Scientist: The target is a bacterial response regulator, with this sequence: MKLILLVEDDPSIQDAMQLIFPEPEYKLLIFSAAEDVLEVNMLIPDVYLIDKQLSGFDGIELCHILKRNERTKAIPVIILSASPNIKELALEFGANDVIEKPFNIQHLKEKVCAALSLRLTH

The starting design is a 91-residue minibinder: MSEEERKKERYFKAMIENRAFFDERHAEAREYKRKNPGEDTSEVIEFYRKAFAEAKEKIAKKYNLGGDEEAMRFHAEHVDILFQLVEEALN

Computed backbone of the complex, before any changes:
């Protein structure tokens, strides 16, 4: 079972992600706000999926914070963005990849699987 | 109930109906694939593409989403992803 931590405030994307990455193969931990992730007592997923445009917070800033923390810096981060030209910036701040909205499901699955392969698994 | 709460309720009802429509179409698609292994599904996929496009329009109108750009965007994205899952079941 792979643990995915999704930071996304759009309820339709939250619903869709559960259909794309269903139990029992995946477990989605869904947070609507960046501060809730930072306040959680060190939940360590296998991959972060972080929306660039969060209410009151920039998802790239959350990525930067995660990549500076000893417990989370090794965990891959994928940024979800409706903006086409943020990939270079996201990578500069430590993101492992960027997925453009609206999603192609096969493309999304491929990038998440690639990120999970970078994480040593048992 | 406040006006904002009424807007959220209409959007969630639309989302629930999107899922109900998808569940039926997804079950149909899986049964078709099971009965027709190895066959070209291009025409069936196009049939479902049109059906989901029509459902998107009808559901948005039913729940009066058209005046809310954010709700319309969320609704459209949800339906588009749900269609892709039906397409996946046929590929």
């Amino acid at each position: 079972m792979k643990l995915i931590l999704l930071v996304e405030d759009d309820p339709s994307i939250q619903d869709a992600m559960q259909l794309i990455f269903p139990e029992p193969e995946y477990k989605l931990l869904i947070f609507s706000a960046a501060e809730d992730v930072l306040e959680v007592n060190m939940l360590i997923p296998d991959v972060y999926l972080i929306d660039k445009q969060l209410s009151g917070f920039d998802g790239i800033e959350l990525c930067h914070i995660l990549k500076r923390n000893e417990r989370t810096k090794a965990i891959p981060v994928i940024i979800l963005s409706a903006s086409p030209n943020i990939k270079e910036l996201a990578l500069e701040f430590g993101a492992n990849d960027v997925i453009e909205k609206p999603f192609n499901i096969q493309h999304l699955k491929e990038k998440v699987c690639a990120a999970l392969s970078l994480r040593l698994t048992h | 109930m406040s006006e904002e709460e009424r807007k959220k309720e209409r959007y969630f009802k639309a989302m629930i109906e999107n899922r109900a429509f998808f569940d039926e179409r997804h079950a149909e698609a899986r049964e078709y694939k099971r009965k027709n292994p190895g066959e070209d599904t291009s025409e069936v996929i196009e049939f479902y593409r049109k059906a989901f496009a029509e459902a998107k329009e009808k559901i948005a109108k039913k729940y009066n989403l058209g005046g809310d750009e954010e709700a319309m965007r969320f609704h459209a994205e949800h339906v588009d992803i749900l269609f892709q899952l039906v397409e996946e079941a046929l590929n």

Colleague: All structures and binding outcomes here are computed predictions, not measurements.

Scientist: What does F to L at binder position 22 do?

Colleague: Predicted affinity falls sharply. F22, in helix 1, only grazes target L19, yet with leucine the binder cannot be placed reliably on the target. That faint contact doesn't explain so large a loss.

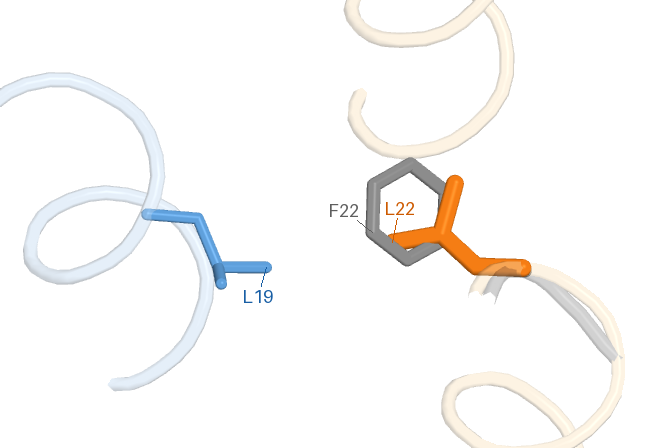
F to L at position 22, overlaid on the earlier pose, with the old side chain gray, the new one orange and target L19 blue. These views use one predicted model apiece and draw its polar contacts as dashes; the description keeps to bonds found in a majority of the models.

Scientist: And R to M at position 19?

Colleague: It is predicted to weaken binding greatly. Binder R19 forms a salt bridge with target D15 and rests against target L19. Methionine gives no dependable binding arrangement, probably because it keeps nonpolar bulk but lacks the charge that pairs with aspartate.

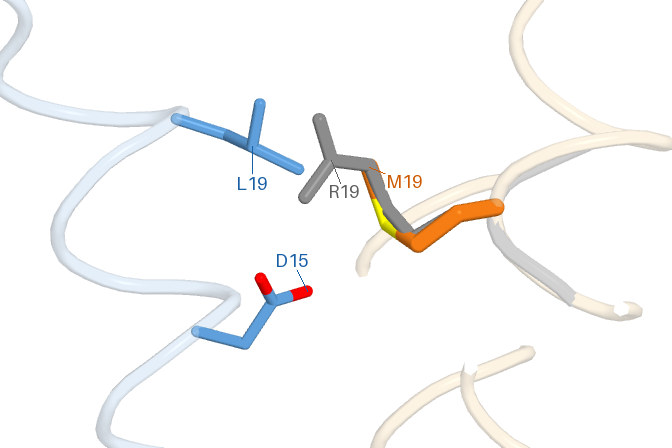
R to M at position 19, overlaid on the earlier pose beside target D15 and L19.

Scientist: What about F to S at position 22?

Colleague: Predicted affinity falls. The ring near target L19 is gone, and the binder's placement becomes uncertain. Small, polar serine costs less than leucine did, so size and greasiness alone don't explain this position.

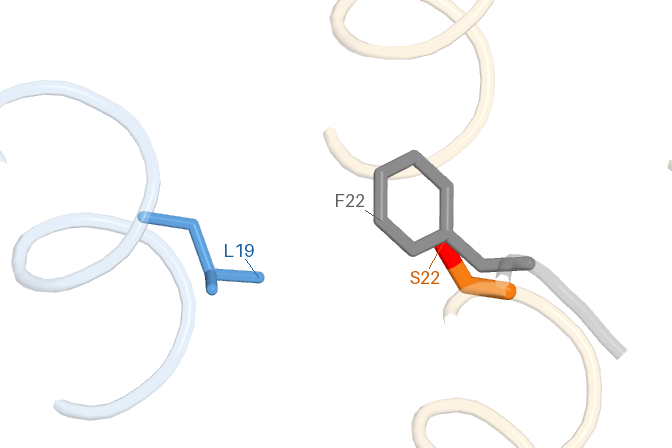
F to S at position 22, with target L19.

Scientist: In helix 3, how does E to G at position 88 fare?

Colleague: That variant is predicted to bind more weakly. Glycine cannot make E88's salt bridge with target K109, and no clear binding mode emerges. Its flexibility may also loosen the helix.

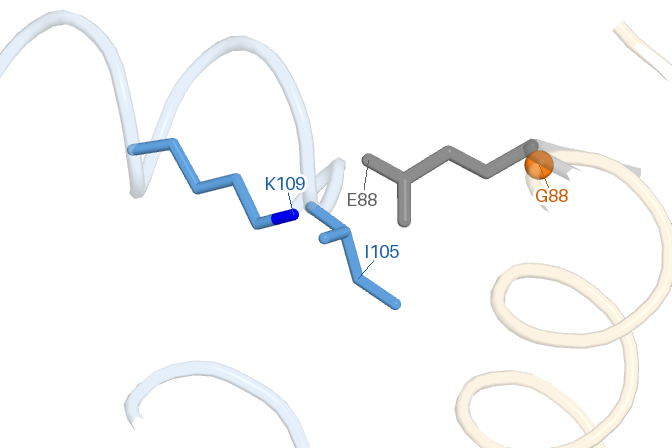
E to G at position 88, with target I105 and K109.

Scientist: And R to E at position 19?

Colleague: Predicted affinity falls steeply. An acid replaces the positive partner of target D15, and the modelled complex becomes unreliable. Attraction has probably turned into repulsion; like methionine, this suggests the positive charge matters.

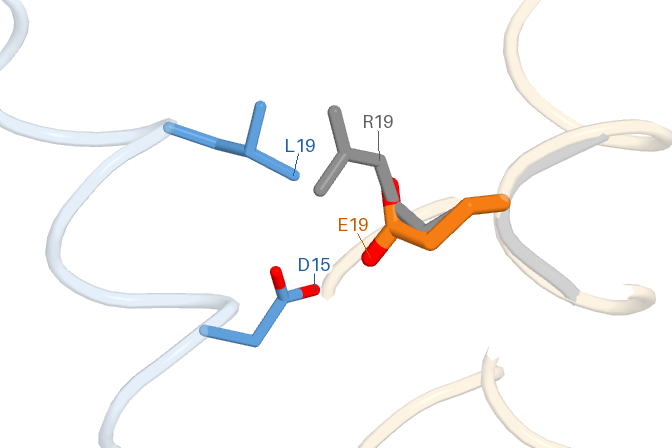
R to E at position 19, overlaid on the earlier pose beside target D15 and L19.

Scientist: What happens with I to Y at position 81?

Colleague: The substitution is predicted to diminish binding severely. I81, in helix 3, nestles among target A16, I20 and I105. Tyrosine leaves the placement unresolved, perhaps because its long ring and polar hydroxyl fit this nonpolar patch poorly.

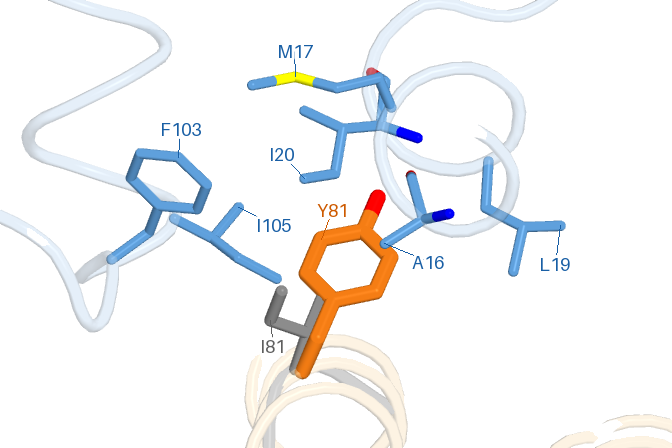
I to Y at position 81, overlaid on the earlier pose near target A16, I20, F103 and I105.

Scientist: How about E to R at position 88?

Colleague: It is predicted to bind far more weakly. The acid that paired with target K109 becomes another positive charge, and no trustworthy complex results. Repulsion could explain why this costs more than glycine.

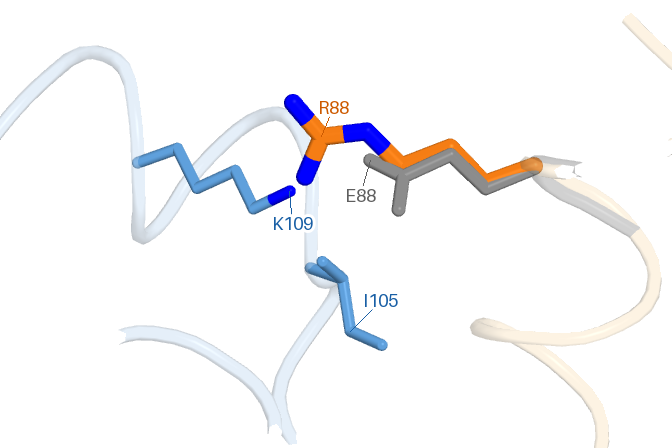
E to R at position 88, overlaid on the earlier pose beside target I105 and K109.

Scientist: And L to S at position 85?

Colleague: Predicted affinity falls a long way, so the starting design remains the baseline. L85, in helix 3, lies against target L19 and I105. With serine the binder finds no convincing position, probably because a short, polar side chain cannot cover those hydrophobic residues.

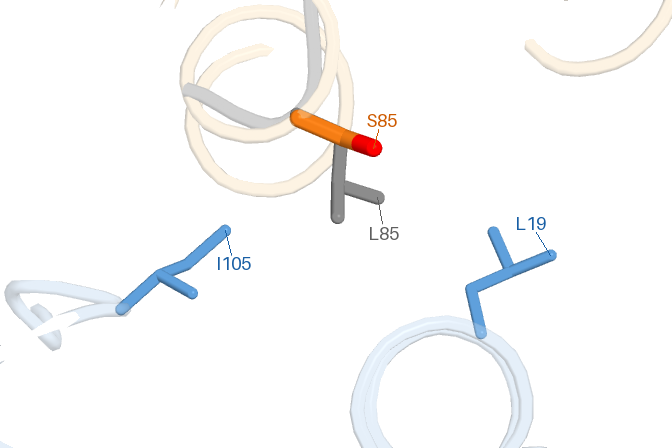
L to S at position 85, overlaid on the earlier pose beside target L19 and I105.

Scientist: What does E to F at position 77 do?

Colleague: Predicted affinity rises sharply, and this becomes the baseline. E77, in helix 3, held a negative charge near target D10, whereas phenylalanine settles against target I13, P102 and F103. Relieving repulsion and burying nonpolar surface probably both help. Elsewhere, binder E88 gains contact with target I105, while binder F12 loses target P11.

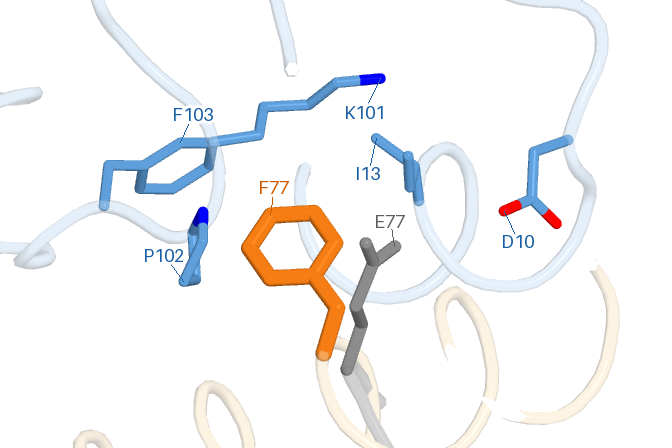
E to F at position 77, with target D10, I13, K101, P102 and F103.

Scientist: How does L to F at position 82 compare with that?

Colleague: It is predicted to weaken binding greatly. The ring, on helix 3, presses against target L19, which leucine only brushed. But binder H78 loses its hydrogen bond to target D15, and binder Y11 and E88 lose their packing against target P11 and I105, respectively. The extra bulk may shift the interface.

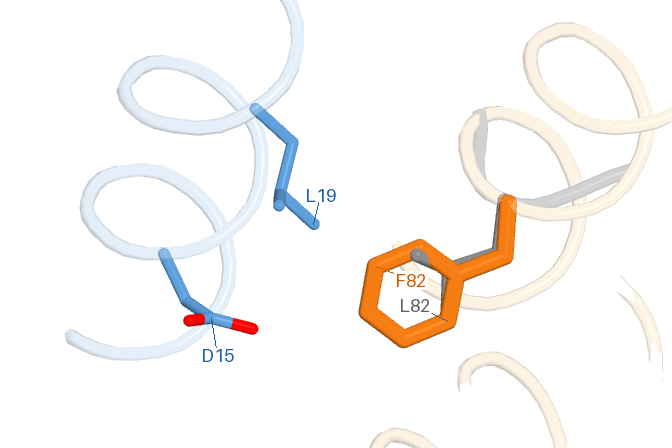
L to F at position 82, with target D15 and L19.

Scientist: And F to K at position 74?

Colleague: This is predicted to strengthen binding, and it joins F77 in the baseline. Both side chains reach from helix 3 to target D10. A positive charge plausibly suits that acid better, although no salt bridge appears in this round. The gain comes despite binder Q84 losing its hydrogen bond to the backbone of target F103, and binder E88 losing target I105.

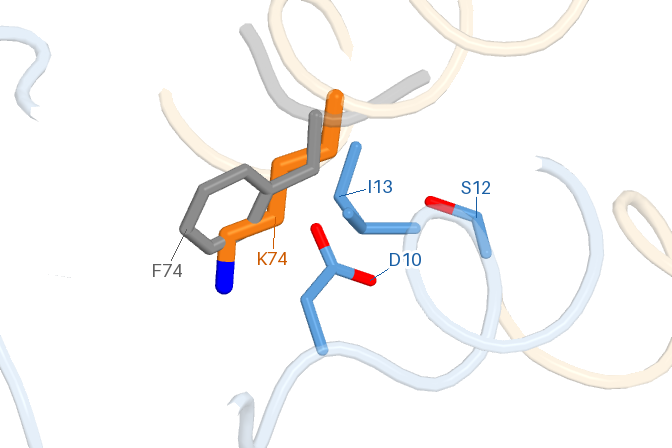
F to K at position 74, with target D10, S12 and I13.

Scientist: What about H to Y at position 78?

Colleague: The variant is predicted to bind more tightly and becomes the baseline. Tyrosine keeps histidine's contact with target S12 and hydrogen bond to target D15, and also reaches target A16. The larger ring may fill this spot on helix 3 better, although binder Q84 gives up a hydrogen bond to target N104.

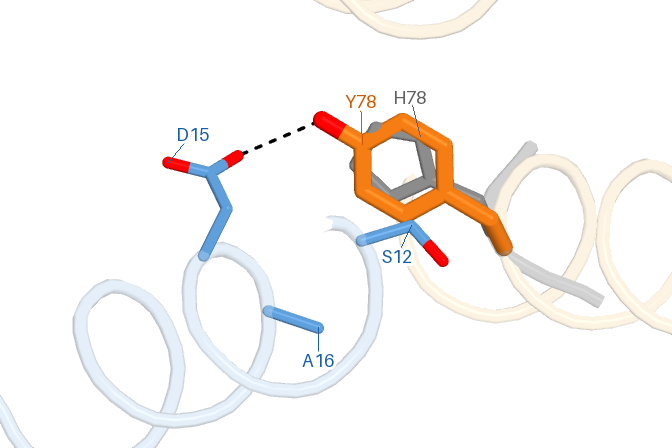
H to Y at position 78, with target S12, D15 and A16.

Scientist: How does R to K at position 73 fare?

Colleague: Predicted affinity is essentially unchanged, so the baseline keeps arginine. R73, in helix 3, merely skims target A82, and lysine makes no lasting contact, while binder Y11 gains packing against target S12. Either positive residue seems acceptable at this edge.

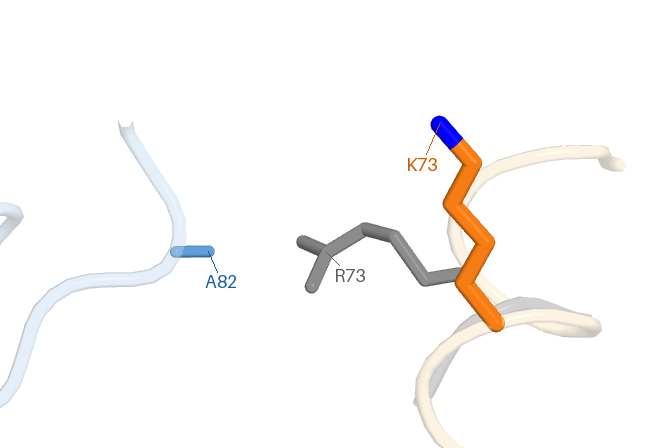
R to K at position 73, with target A82.

Scientist: And F to E at position 77?

Colleague: The reversal is predicted to diminish binding. F77 lies against target I13, K101, P102 and F103, whereas glutamate only brushes K101 and P102. Even with a lysine nearby, this patch appears to prefer a nonpolar ring to an acid.

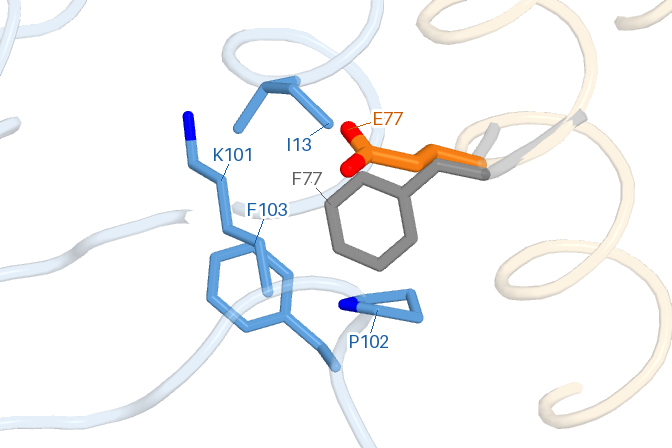
F to E at position 77, with target I13, K101, P102 and F103.

Scientist: What happens with E to L at position 88?

Colleague: Predicted affinity holds about level, and E88 stays. Leucine trades the salt bridge with target K109 for contact with target I105 and Q106, while binder L85 loses target I20. The new packing may offset the lost charge pair, a compensation that glycine and arginine apparently lacked in the starting design.

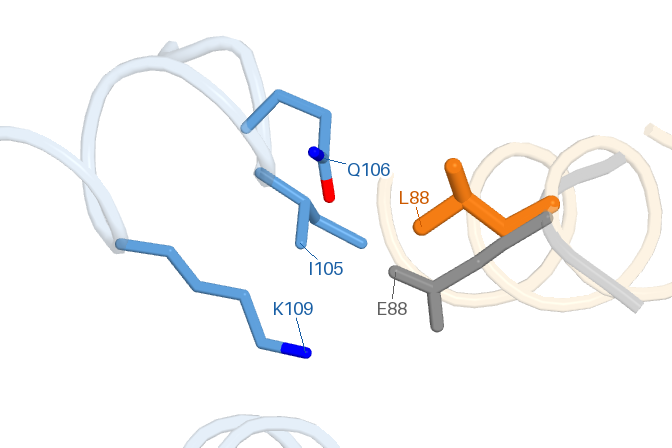
E to L at position 88, with target I105, Q106 and K109.

Scientist: How about D to L at position 80?

Colleague: Predicted binding is much the same, so the substitution is not kept. From helix 3, aspartate grazes target F103 and leucine grazes target P102; binder Q84 also regains its hydrogen bond to target N104. Position 80 is probably too peripheral for leucine to bury much surface.

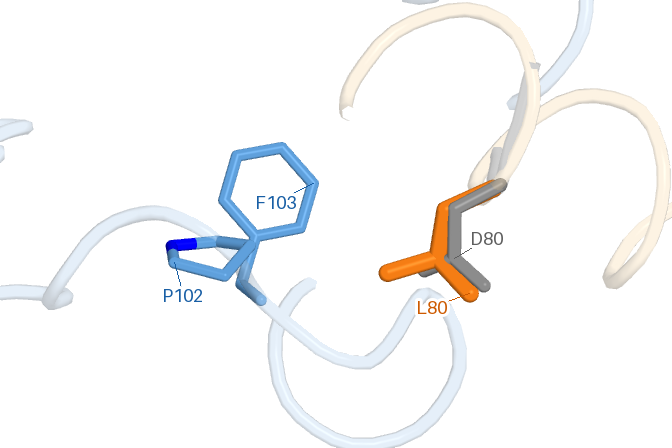
D to L at position 80, with target P102 and F103.

Scientist: And L to V at position 82?

Colleague: Predicted affinity falls. Both residues only skim target L19. Binder K74 gains a salt bridge with target D10 and binder Y78 gains packing against target D15, but binder M15 loses target P11 and binder I81 loses target A16. Valine, branched close to the backbone, suits helices less well and may disturb its neighbours.

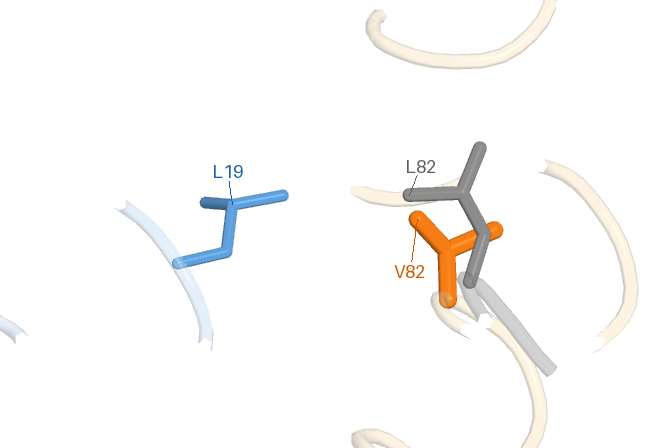
L to V at position 82, with target L19.

Scientist: What does I to A at position 81 do?

Colleague: It is predicted to weaken binding severely. In the baseline, I81 fits against target A16, I20 and F103; alanine scarcely reaches target A16 and I105. Added contact between binder Y78 and target D15 doesn't compensate. Alanine probably leaves a cavity where tyrosine was too bulky.

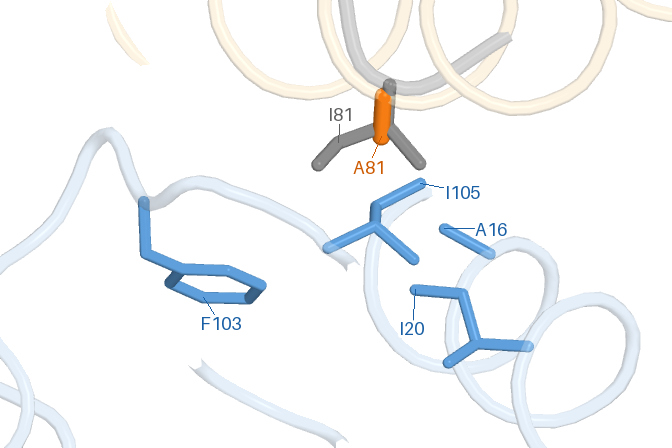
I to A at position 81, with target A16, I20, F103 and I105.

Scientist: And L to F at position 85?

Colleague: That variant is predicted to bind more weakly. Phenylalanine meets target L19, I20 and I105, as leucine does, but binder I81 loses target A16 and I20, and binder E88 loses its bridge to target K109. The ring may crowd its neighbours, outweighing new packing of binder Y11 against target P11 and S12, and of binder Y78 against target D15.

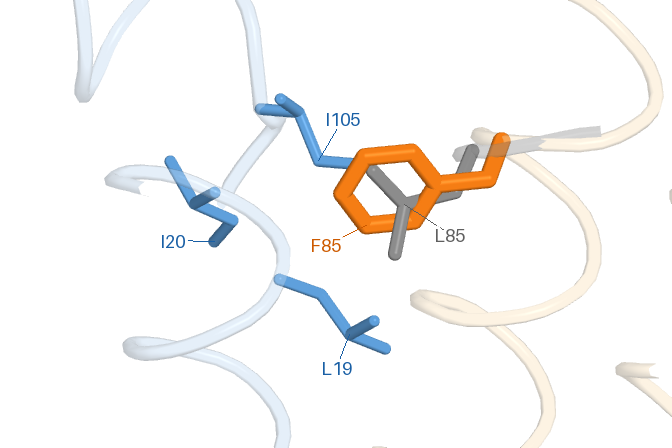
L to F at position 85, with target L19, I20 and I105.

Scientist: Which design is best overall?

Colleague: The one carrying F to K at position 74, E to F at position 77 and H to Y at position 78. It is predicted to bind far more tightly than the start, with a confidently modelled interface.

Its sequence is: MSEEERKKERYFKAMIENRAFFDERHAEAREYKRKNPGEDTSEVIEFYRKAFAEAKEKIAKKYNLGGDEEAMRKHAFYVDILFQLVEEALN

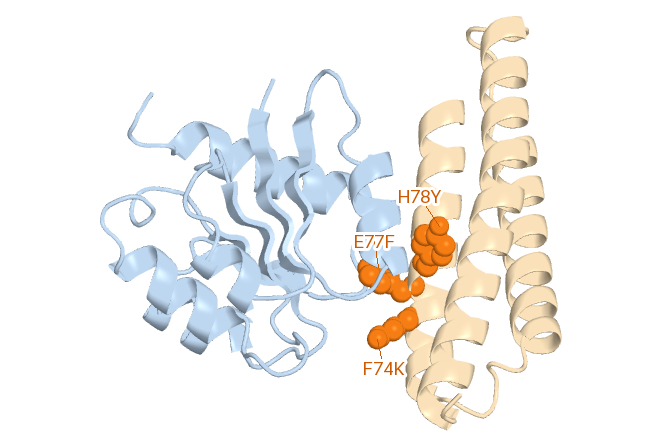
The whole final complex, with the target pale blue, the binder pale orange and the side chains that differ from the start as orange spheres.

Scientist: So what does this target want from a binder?

Colleague: The predictions favor a well-fitted nonpolar face on helix 3: phenylalanine at 77 against target I13 and the K101 to F103 loop, and medium-sized aliphatic residues at 81 and 85 against target A16, L19, I20, F103 and I105.

Around that face, they favor partners for the target's acids: binder K74 beside target D10, and binder R19 and Y78 engaging target D15. Binder Y11 and M15 cover target D10 to S12, and binder Q84 hydrogen-bonds to the target backbone, though no round varies those three. Position 88 accepts glutamate for charge pairing or leucine for packing.

They disfavor acids at 19 and 77, methionine at 19, glycine or arginine at 88, and small or aromatic residues at 81 and 85. They also favor keeping binder F22 and L82, whose modest contacts understate the predicted cost of replacing them.